A nanobody against a DUF4279 domain-containing protein from Bacteroidota

Target sequence: MKYQNLYIDFEPSWETYNKVTEIIGRIPQKHEKSEFDETNEPSTWWLQLLEDEENDIYVDFINVFMDLLEPKFDKLKNIGIEKENILIWLVYEYEQQCALGFNPKELERLGKNGIALNIDCHERRK

Starting nanobody, numbered sequentially along the chain: DVQLQESGGGLVQAGGSLRLSCAASGSIIEFLTVGWWRQAPGKEREFVARITIARRTTLADSVKGRFTISIDSAENTLALQMNRLKPEDTAVYYCFAHDKGNYWGQGTQVTVSS

Predicted structure:
């Protein structure tokens, strides 16, 4: 299974969380209470995209997330969110082997904007 | 079902150092937050340190400047480096992880003698 996540991380604050929602213009994944959230204030805003491997639906997650982010970097910076707080993750739970490839233009887009691609490639439950 | 296991606890003299490790059955780098809590005899469990998926760290005021939290992605472990230990640091230390749920380790005893 593959899934693709955008995370935006900040000091715990409902105010910041709500501002990120307004700036990005998408409903985030539901905030789950953590034992670290003593004030019940979120410190992470995130979106998940899911590939449908059974129906061969491709999700161009790098371009999807970068389309949301690129016009908004200045607004995010104005509320204290730097590019180091913005994370794109690919999670690949493989059964036999983990094989990945990326379009060169997508990689160039990430590099020009200073956004890292983080990959977790691990074997599905033994 | 995520399992967490602490190691590295023990007896140390005041002013000494210990390094705690926490091994996870799942991928440690995927958690939204991982960290350490501690519980001294007769007291409530208290926050010690955390690190977020973006690697932003927070330490309790009582340990700032003495403790360091880190992730070793190659070993798939969370670490707590504890320096200049004091008798009041004596406690059971718990590894904690959060993503879709909350997961606790079994704890490791740290005893700091004067």
């Amino acid at each position: 299974m593959k899934y693709q996540n955008l995370y935006i991380d900040f000091e715990p604050s409902w105010e910041t969380y709500n501002k990120v929602t307004e700036i990005i213009g998408r409903i985030p994944q539901k905030h789950e209470k953590s034992e670290f959230d003593e004030t019940n204030e979120p410190s992470t805003w995130w979106l998940q995209l899911l590939e449908d491997e059974e129906n061969d639906i491709y999700v161009d997650f790098i371009n999807v997330f970068m389309d949301l982010l690129e016009p908004k970097f200045d607004k995010l910076k104005n509320i204290g969110i730097e590019k180091e707080n913005i994370l794109i993750w690919l999670v690949y739970e493989y059964e036999q082997q983990c094989a990945l490839g990326f379009n060169p233009k997508e990689l160039e887009r990430l590099g020009k904007n200073g956004i890292a691609l983080n990959i977790d490639c691990h074997e599905r439950r033994k | 079902d995520v399992q967490l296991q602490e190691s590295g606890g023990g007896l140390v003299q005041a002013g000494g150092s210990l390094r705690l490790s926490c091994a996870a059955s799942g991928s440690i780098i995927e958690f939204l937050t991982v960290g350490w809590w501690r519980q001294a005899p007769g007291k409530e469990r208290e926050f010690v340190a955390r690190i977020t998926i973006a690697r932003r760290t927070t330490l309790a005021d009582s340990v700032k400047g003495r403790f360091t939290i880190s992730i070793d992605s190659a070993e798939n472990t969370l670490a707590l480096q504890m320096n200049r230990l004091k008798p009041e640091d004596t406690a059971v230390y718990y590894c904690f992880a959060h993503d879709k749920g909350n997961y606790w380790g079994q704890g490791t005893q740290v005893t700091v003698s004067s």

Nothing here is measured in the laboratory: the structures and the effects on binding are all computational predictions.

1. For the first candidate, E30R/A54V, the prediction is that binding goes down. The mutations reverse a charge in the binder's CDR1 and enlarge a small side chain in CDR2. Neither the starting design nor the candidate settles into a reliable position on the target, so there are no contacts to explain the drop. The starting design remains the incumbent.

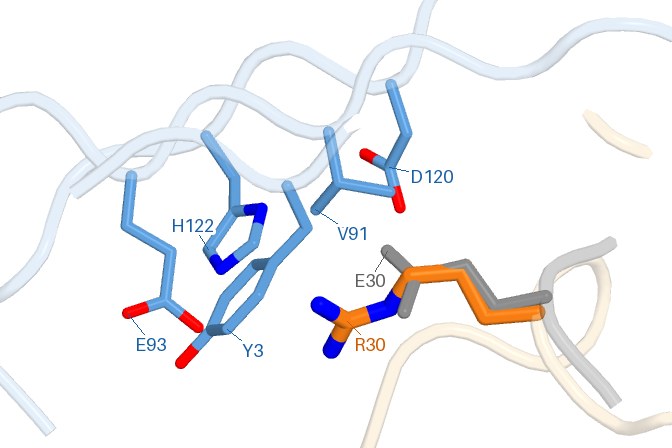
E30R near target Y3, V91, E93, D120 and H122, with the old side chain gray, the new one orange and target residues blue, as in all close-ups. Here and below, any dashes link polar atoms that lie close in one sampled model; the text follows the consensus of the predictions, so the two can differ.

2. The binder bearing I53V/R56T is predicted to underperform the incumbent. Both mutations shorten CDR2 side chains, and the second removes a positive charge. The docking is still too uncertain to tell us what either residue touches, and neither mutation is kept.

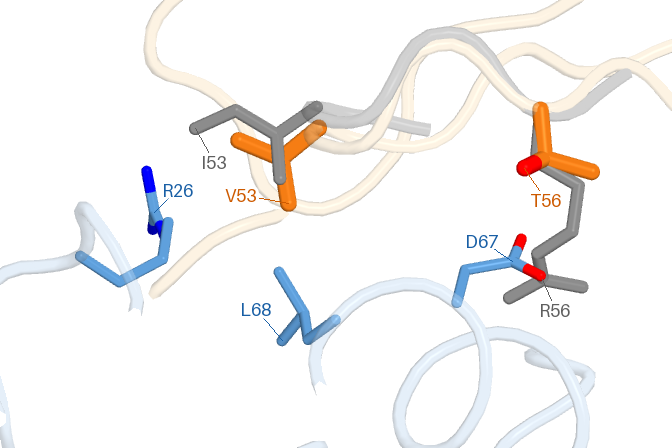
R56T and I53V near target R26, D67 and L68, with the old binder laid onto the new pose.

3. With S27G/I53D introduced, the computed affinity falls. Glycine gives CDR1 more backbone freedom, while aspartate replaces a hydrophobic CDR2 side chain with a charged one. Either could be costly, but without a credible complex we cannot say which. The starting design stays.

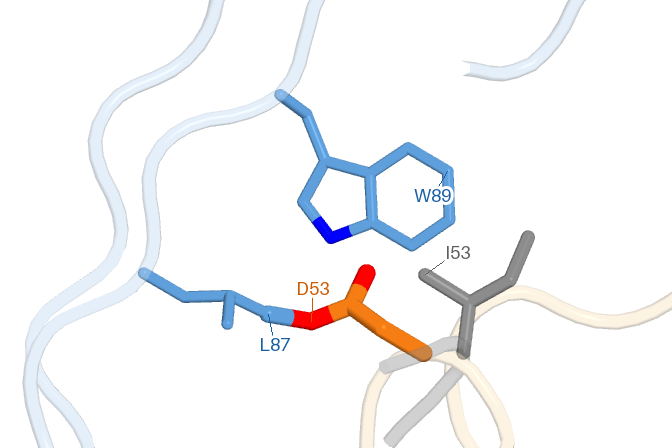
I53D near target L87 and W89, with the old binder laid onto the new pose.

4. Looking at T33E, the predicted verdict on binding is favorable. We now have a defined interface, in which the new CDR1 glutamate hydrogen-bonds to target S34 and S43 and lies against target F36. Glutamate reaches farther than threonine, and its carboxylate is a good acceptor for serine hydroxyls, so it plausibly anchors the binder to this target loop. This candidate becomes the incumbent.

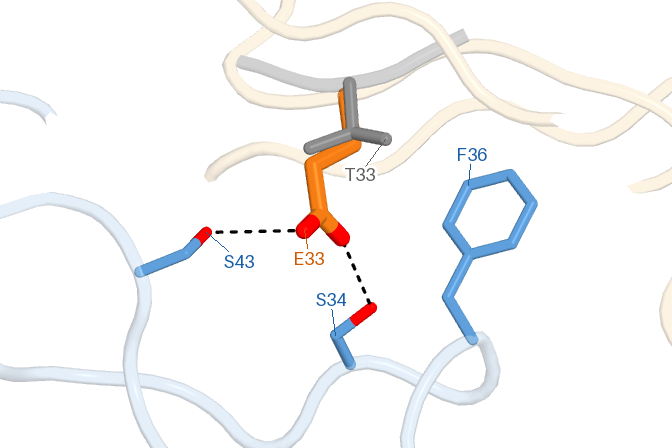
T33E with target S34, F36 and S43.

5. With L32M/R56Y, the modelled complex seems much more tightly bound. In CDR1, L32 rests on target Y7 and W46, and the more flexible methionine keeps both while also reaching target T44. In CDR2, R56 forms salt bridges with target D9 and E11; tyrosine gives these up and lies across target D9, F10, E11 and N85. Exposed salt bridges often earn little once desolvation is paid for, so a broad ring may be worth more even on an acidic patch.

The neighbors adjust too. Binder E30 moves from target V91 to W89, binder T52 meets target D9, and the backbone of binder I53 hydrogen-bonds to that same aspartate. Binder S27 and I29 let go of target D120. We cannot divide the credit between the two mutations, and both join E33 in the incumbent.

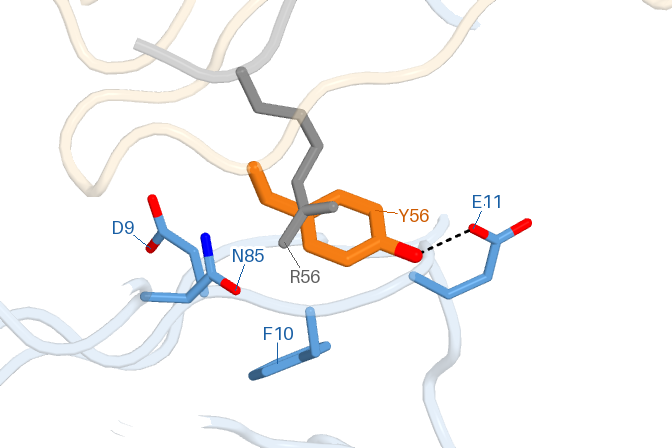
R56Y with target D9, F10, E11 and N85.

6. For R50D/A54I/Y56F, the call is that predicted binding is sharply down. In the incumbent's CDR2, R50 only grazes target P12, but A54 sits against target D9, N85 and I86 and hydrogen-bonds to the first two through its backbone. Isoleucine may be too bulky for that close approach. The candidate also puts a negative charge near an acidic surface and removes the hydroxyl from the ring at binder position 56. It has no dependable binding mode, so these remain guesses, and all three mutations are dropped.

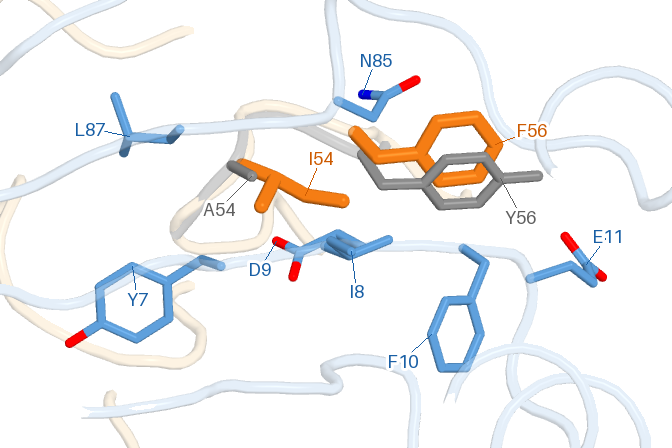
A54I and Y56F near target Y7, I8, D9, F10, E11, N85 and L87, with the variant laid onto the earlier design's pose.

7. The binder carrying N102G is expected to bind far less well than the incumbent. This CDR3 asparagine hydrogen-bonds to the backbone of target E35 and touches both E35 and F36. Glycine has no side chain to do either job and may also loosen CDR3, and the complex is no longer well defined. In this background the asparagine appears to matter, and it stays.

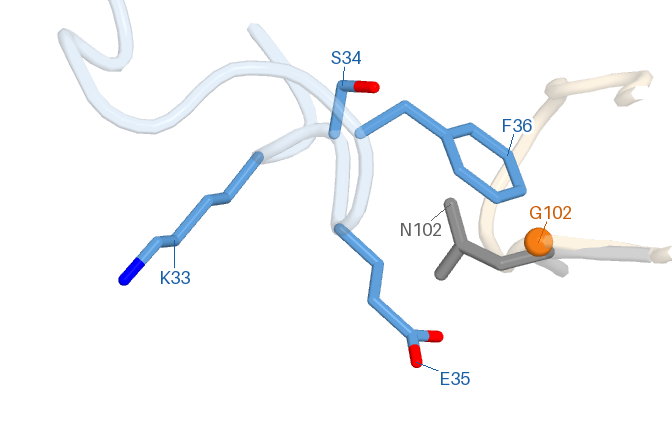
N102G near target K33, S34, E35 and F36, with the variant laid onto the earlier design's pose.

8. When I29A/N102G is introduced, the predicted affinity falls steeply. Besides losing the asparagine, the binder trims the CDR1 isoleucine that leans on target W89, and again no convincing complex forms. Since N102G does that much alone, we learn little about binder position 29. The incumbent is unchanged.

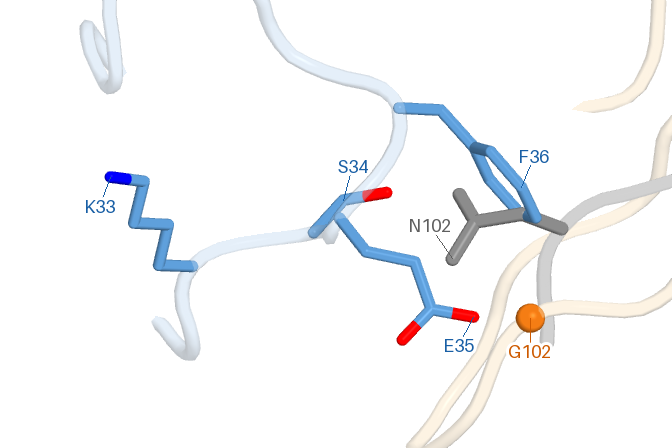
N102G with target K33, S34, E35 and F36.

9. On I53V/F96Y, the computed verdict is strongly unfavorable. Binder I53 packs against target Y7 and W89, and valine has one carbon fewer to offer those rings. Binder F96, in CDR3, meets target F36, where an added hydroxyl might be awkward to bury. The candidate cannot be placed with any certainty, so either mutation could be responsible, and neither is retained.

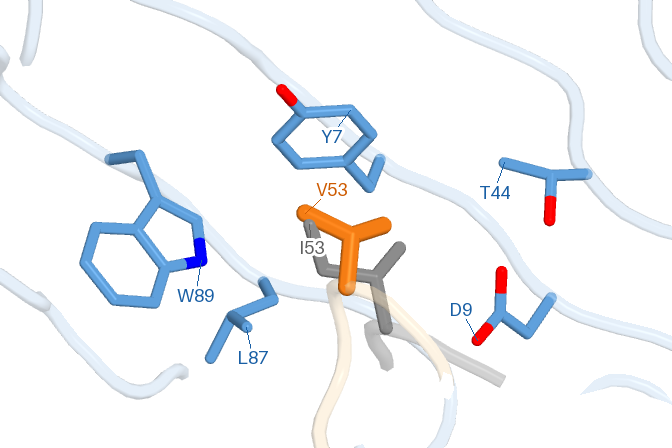
I53V with target Y7, D9, T44, L87 and W89.

10. With E30R/F96V/N102G, the predicted complex seems more tightly bound. Binder E30 touches target W89 and D120, which puts two negative charges close together; arginine only brushes those residues, so any benefit is more likely relief of repulsion than a new salt bridge. V96 keeps the phenylalanine's contact with target F36 and adds target E35, while G102 hardly reaches E35.

Target F36 changes partners, leaving binder H98 and W104 and gaining contact with binder E33, F47 and R50. Binder H98 also loses a hydrogen bond to the backbone of target E32. Perhaps the smaller valine lets F36 reseat in a way that makes the asparagine dispensable. No mutation is isolated here, but N102G, so damaging earlier, is evidently tolerated in this company. All three pass into the incumbent.

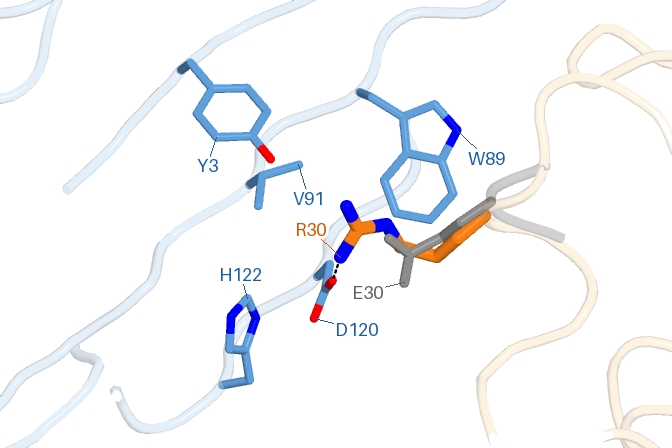
E30R with target Y3, W89, V91, D120 and H122.

11. The prediction for I53F is that binding is down by a wide margin. Phenylalanine keeps the isoleucine's contacts with target Y7 and W89 and even adds L87. Next door, however, binder A54 and R55 both lose their backbone hydrogen bonds to target N85, and A54 comes away from target I86. The larger ring probably props the CDR2 turn off the surface, costing more than the added contact returns. Isoleucine stays.

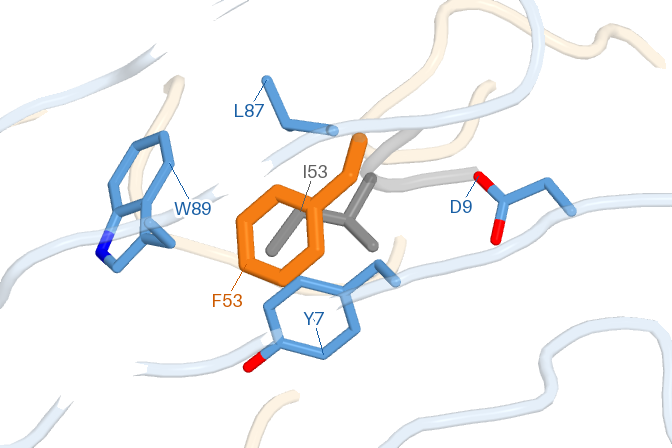
I53F with target Y7, D9, L87 and W89.

12. The binder with E33N/G102H is predicted to fall far short of the incumbent. Asparagine is shorter than glutamate and uncharged, so it may not sustain the hydrogen bond to target S34 or the contact with F36. Histidine adds bulk where glycine just skims target E35. With no trustworthy model of the complex we cannot separate these effects, and both mutations are discarded.

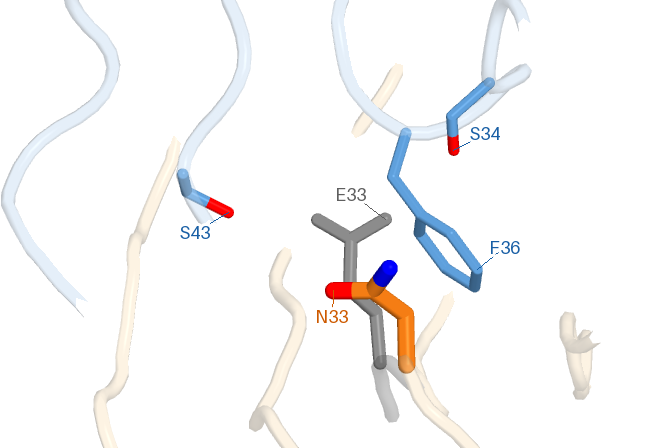
E33N with target S34, F36 and S43.

13. Once Y56P is introduced, the computed affinity drops heavily. Proline removes the ring that covers target D9, F10, E11 and N85, and it constrains the backbone right beside the hydrogen-bonding CDR2 turn. The binder no longer docks in a definite way, which could reflect lost packing, a distorted loop or both. The tyrosine is kept.

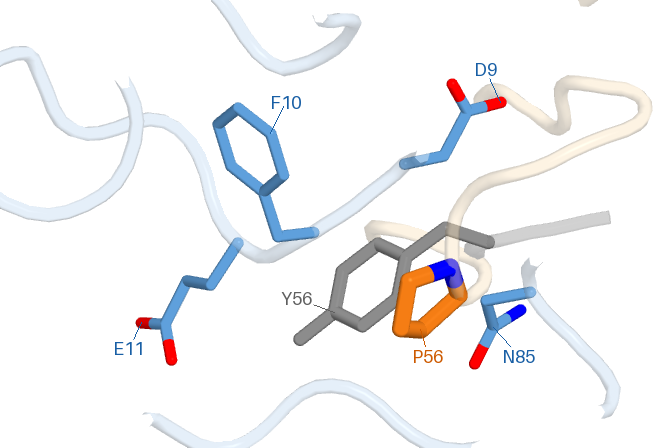
Y56P near target D9, F10, E11 and N85, with the variant laid onto the earlier design's pose.

14. For M32L/E33L/Y56R, the predicted verdict is very unfavorable. The binder shifts on the target. Its L32 reaches only target Y7, losing T44 and W46, and its L33 still touches target F36 but cannot hydrogen-bond to S34. Binder R56 trades the tyrosine's broad packing for a salt bridge to target D9 and a hydrogen bond to S43. Binder R50 leaves target F36 and S43 to pair with target D37, and F36 moves from binder F47 back to H98 and W104. The new charge pairs apparently do not make up for what is lost, and the incumbent stands.

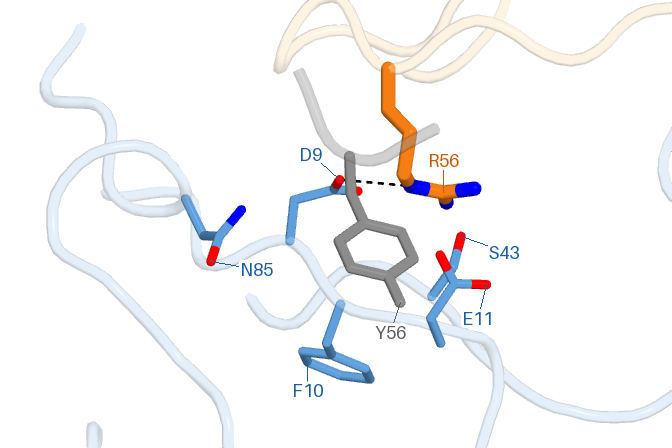
Y56R with target D9, F10, E11, S43 and N85.

15. With G35Y/I53T, the modelled complex seems much more loosely bound. Binder G35, in CDR1, only just meets target F36, and a tyrosine may fill the space that ring needs. Threonine at binder position 53 offers a smaller, more polar surface to target Y7 and W89. Both explanations are tentative because the candidate has no clear binding position. Neither mutation is carried forward.

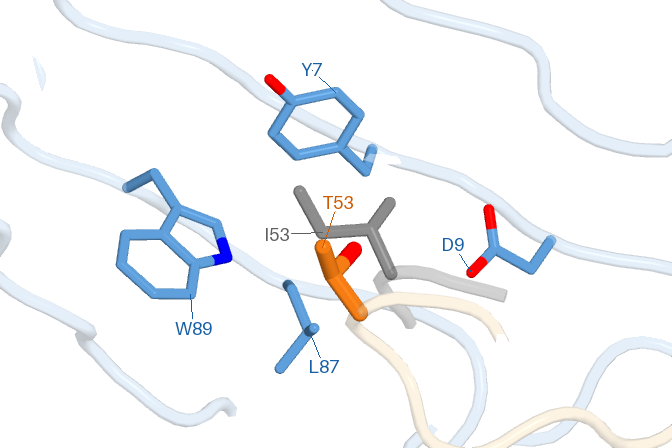
I53T with target Y7, D9, L87 and W89.

16. The call on E33D/R50A/Y56R is that predicted binding is far down. Binder D33 preserves the contacts with target S34 and F36, and A50 still touches F36 but loses the arginine's hydrogen bond to target S43. Binder R56 looks well connected: it forms salt bridges with target D9 and E11, hydrogen-bonds to S43 and the F10 backbone, and lies against F10 and E11. Binder H98 also picks up target E32. Yet binder A54 loses its backbone hydrogen bonds to target D9 and N85, along with its packing on N85. As with I53F, added side-chain contacts accompany an unseated CDR2 turn, which is a likely cause of the decline. The incumbent is retained.

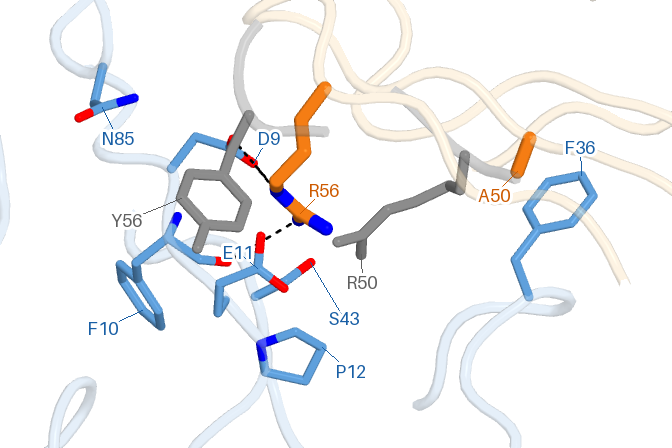
Y56R and R50A with target D9, F10, E11, P12, F36, S43 and N85.

The best design is therefore candidate 10, which carries E30R/L32M/T33E/R56Y/F96V/N102G. It has a confidently modelled interface and is predicted to bind far better than the starting nanobody.

Final sequence: DVQLQESGGGLVQAGGSLRLSCAASGSIIRFMEVGWWRQAPGKEREFVARITIARYTTLADSVKGRFTISIDSAENTLALQMNRLKPEDTAVYYCVAHDKGGYWGQGTQVTVSS

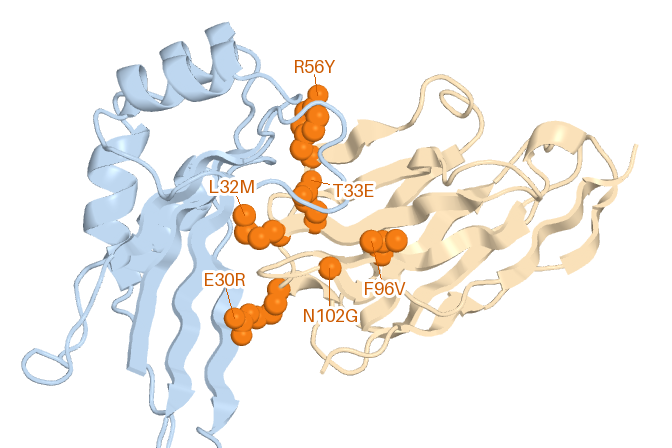
The whole final complex, with the target pale blue, the binder pale orange and the side chains that differ from the start as orange spheres.

The predictions favor a binder that holds two parts of this target. One is the strand surface around target Y7, D9, W46 and W89, with N85 in an adjoining loop. Here the binder's I29, M32 and I53 supply aliphatic packing against the aromatic rings, T52 hydrogen-bonds to target D9, and the backbone of A54 and R55 ties the CDR2 turn to target D9 and N85. The preferred arrangement has isoleucine at 53, a small residue at 54 and tyrosine at 56, although alternatives at 54 appear only alongside other mutations.

The other is the target loop bearing S34, E35 and F36. The models favor glutamate at binder position 33 to hydrogen-bond to S34, and a pocket for F36 lined by binder E33, W37, F47, R50 and V96. Binder R50 and W104 add hydrogen bonds to target S43 and E35, respectively. Valine at 96, glycine at 102 and arginine at 30 are supported only as a set.

The predictions argue against an aromatic ring at binder position 53, proline at 56, and removing N102 on its own while F96 and E30 are still in place. They also caution against choosing arginine at 56 simply because the target is acidic there: extra salt bridges do not appear to compensate for losing the close fit of the CDR2 backbone.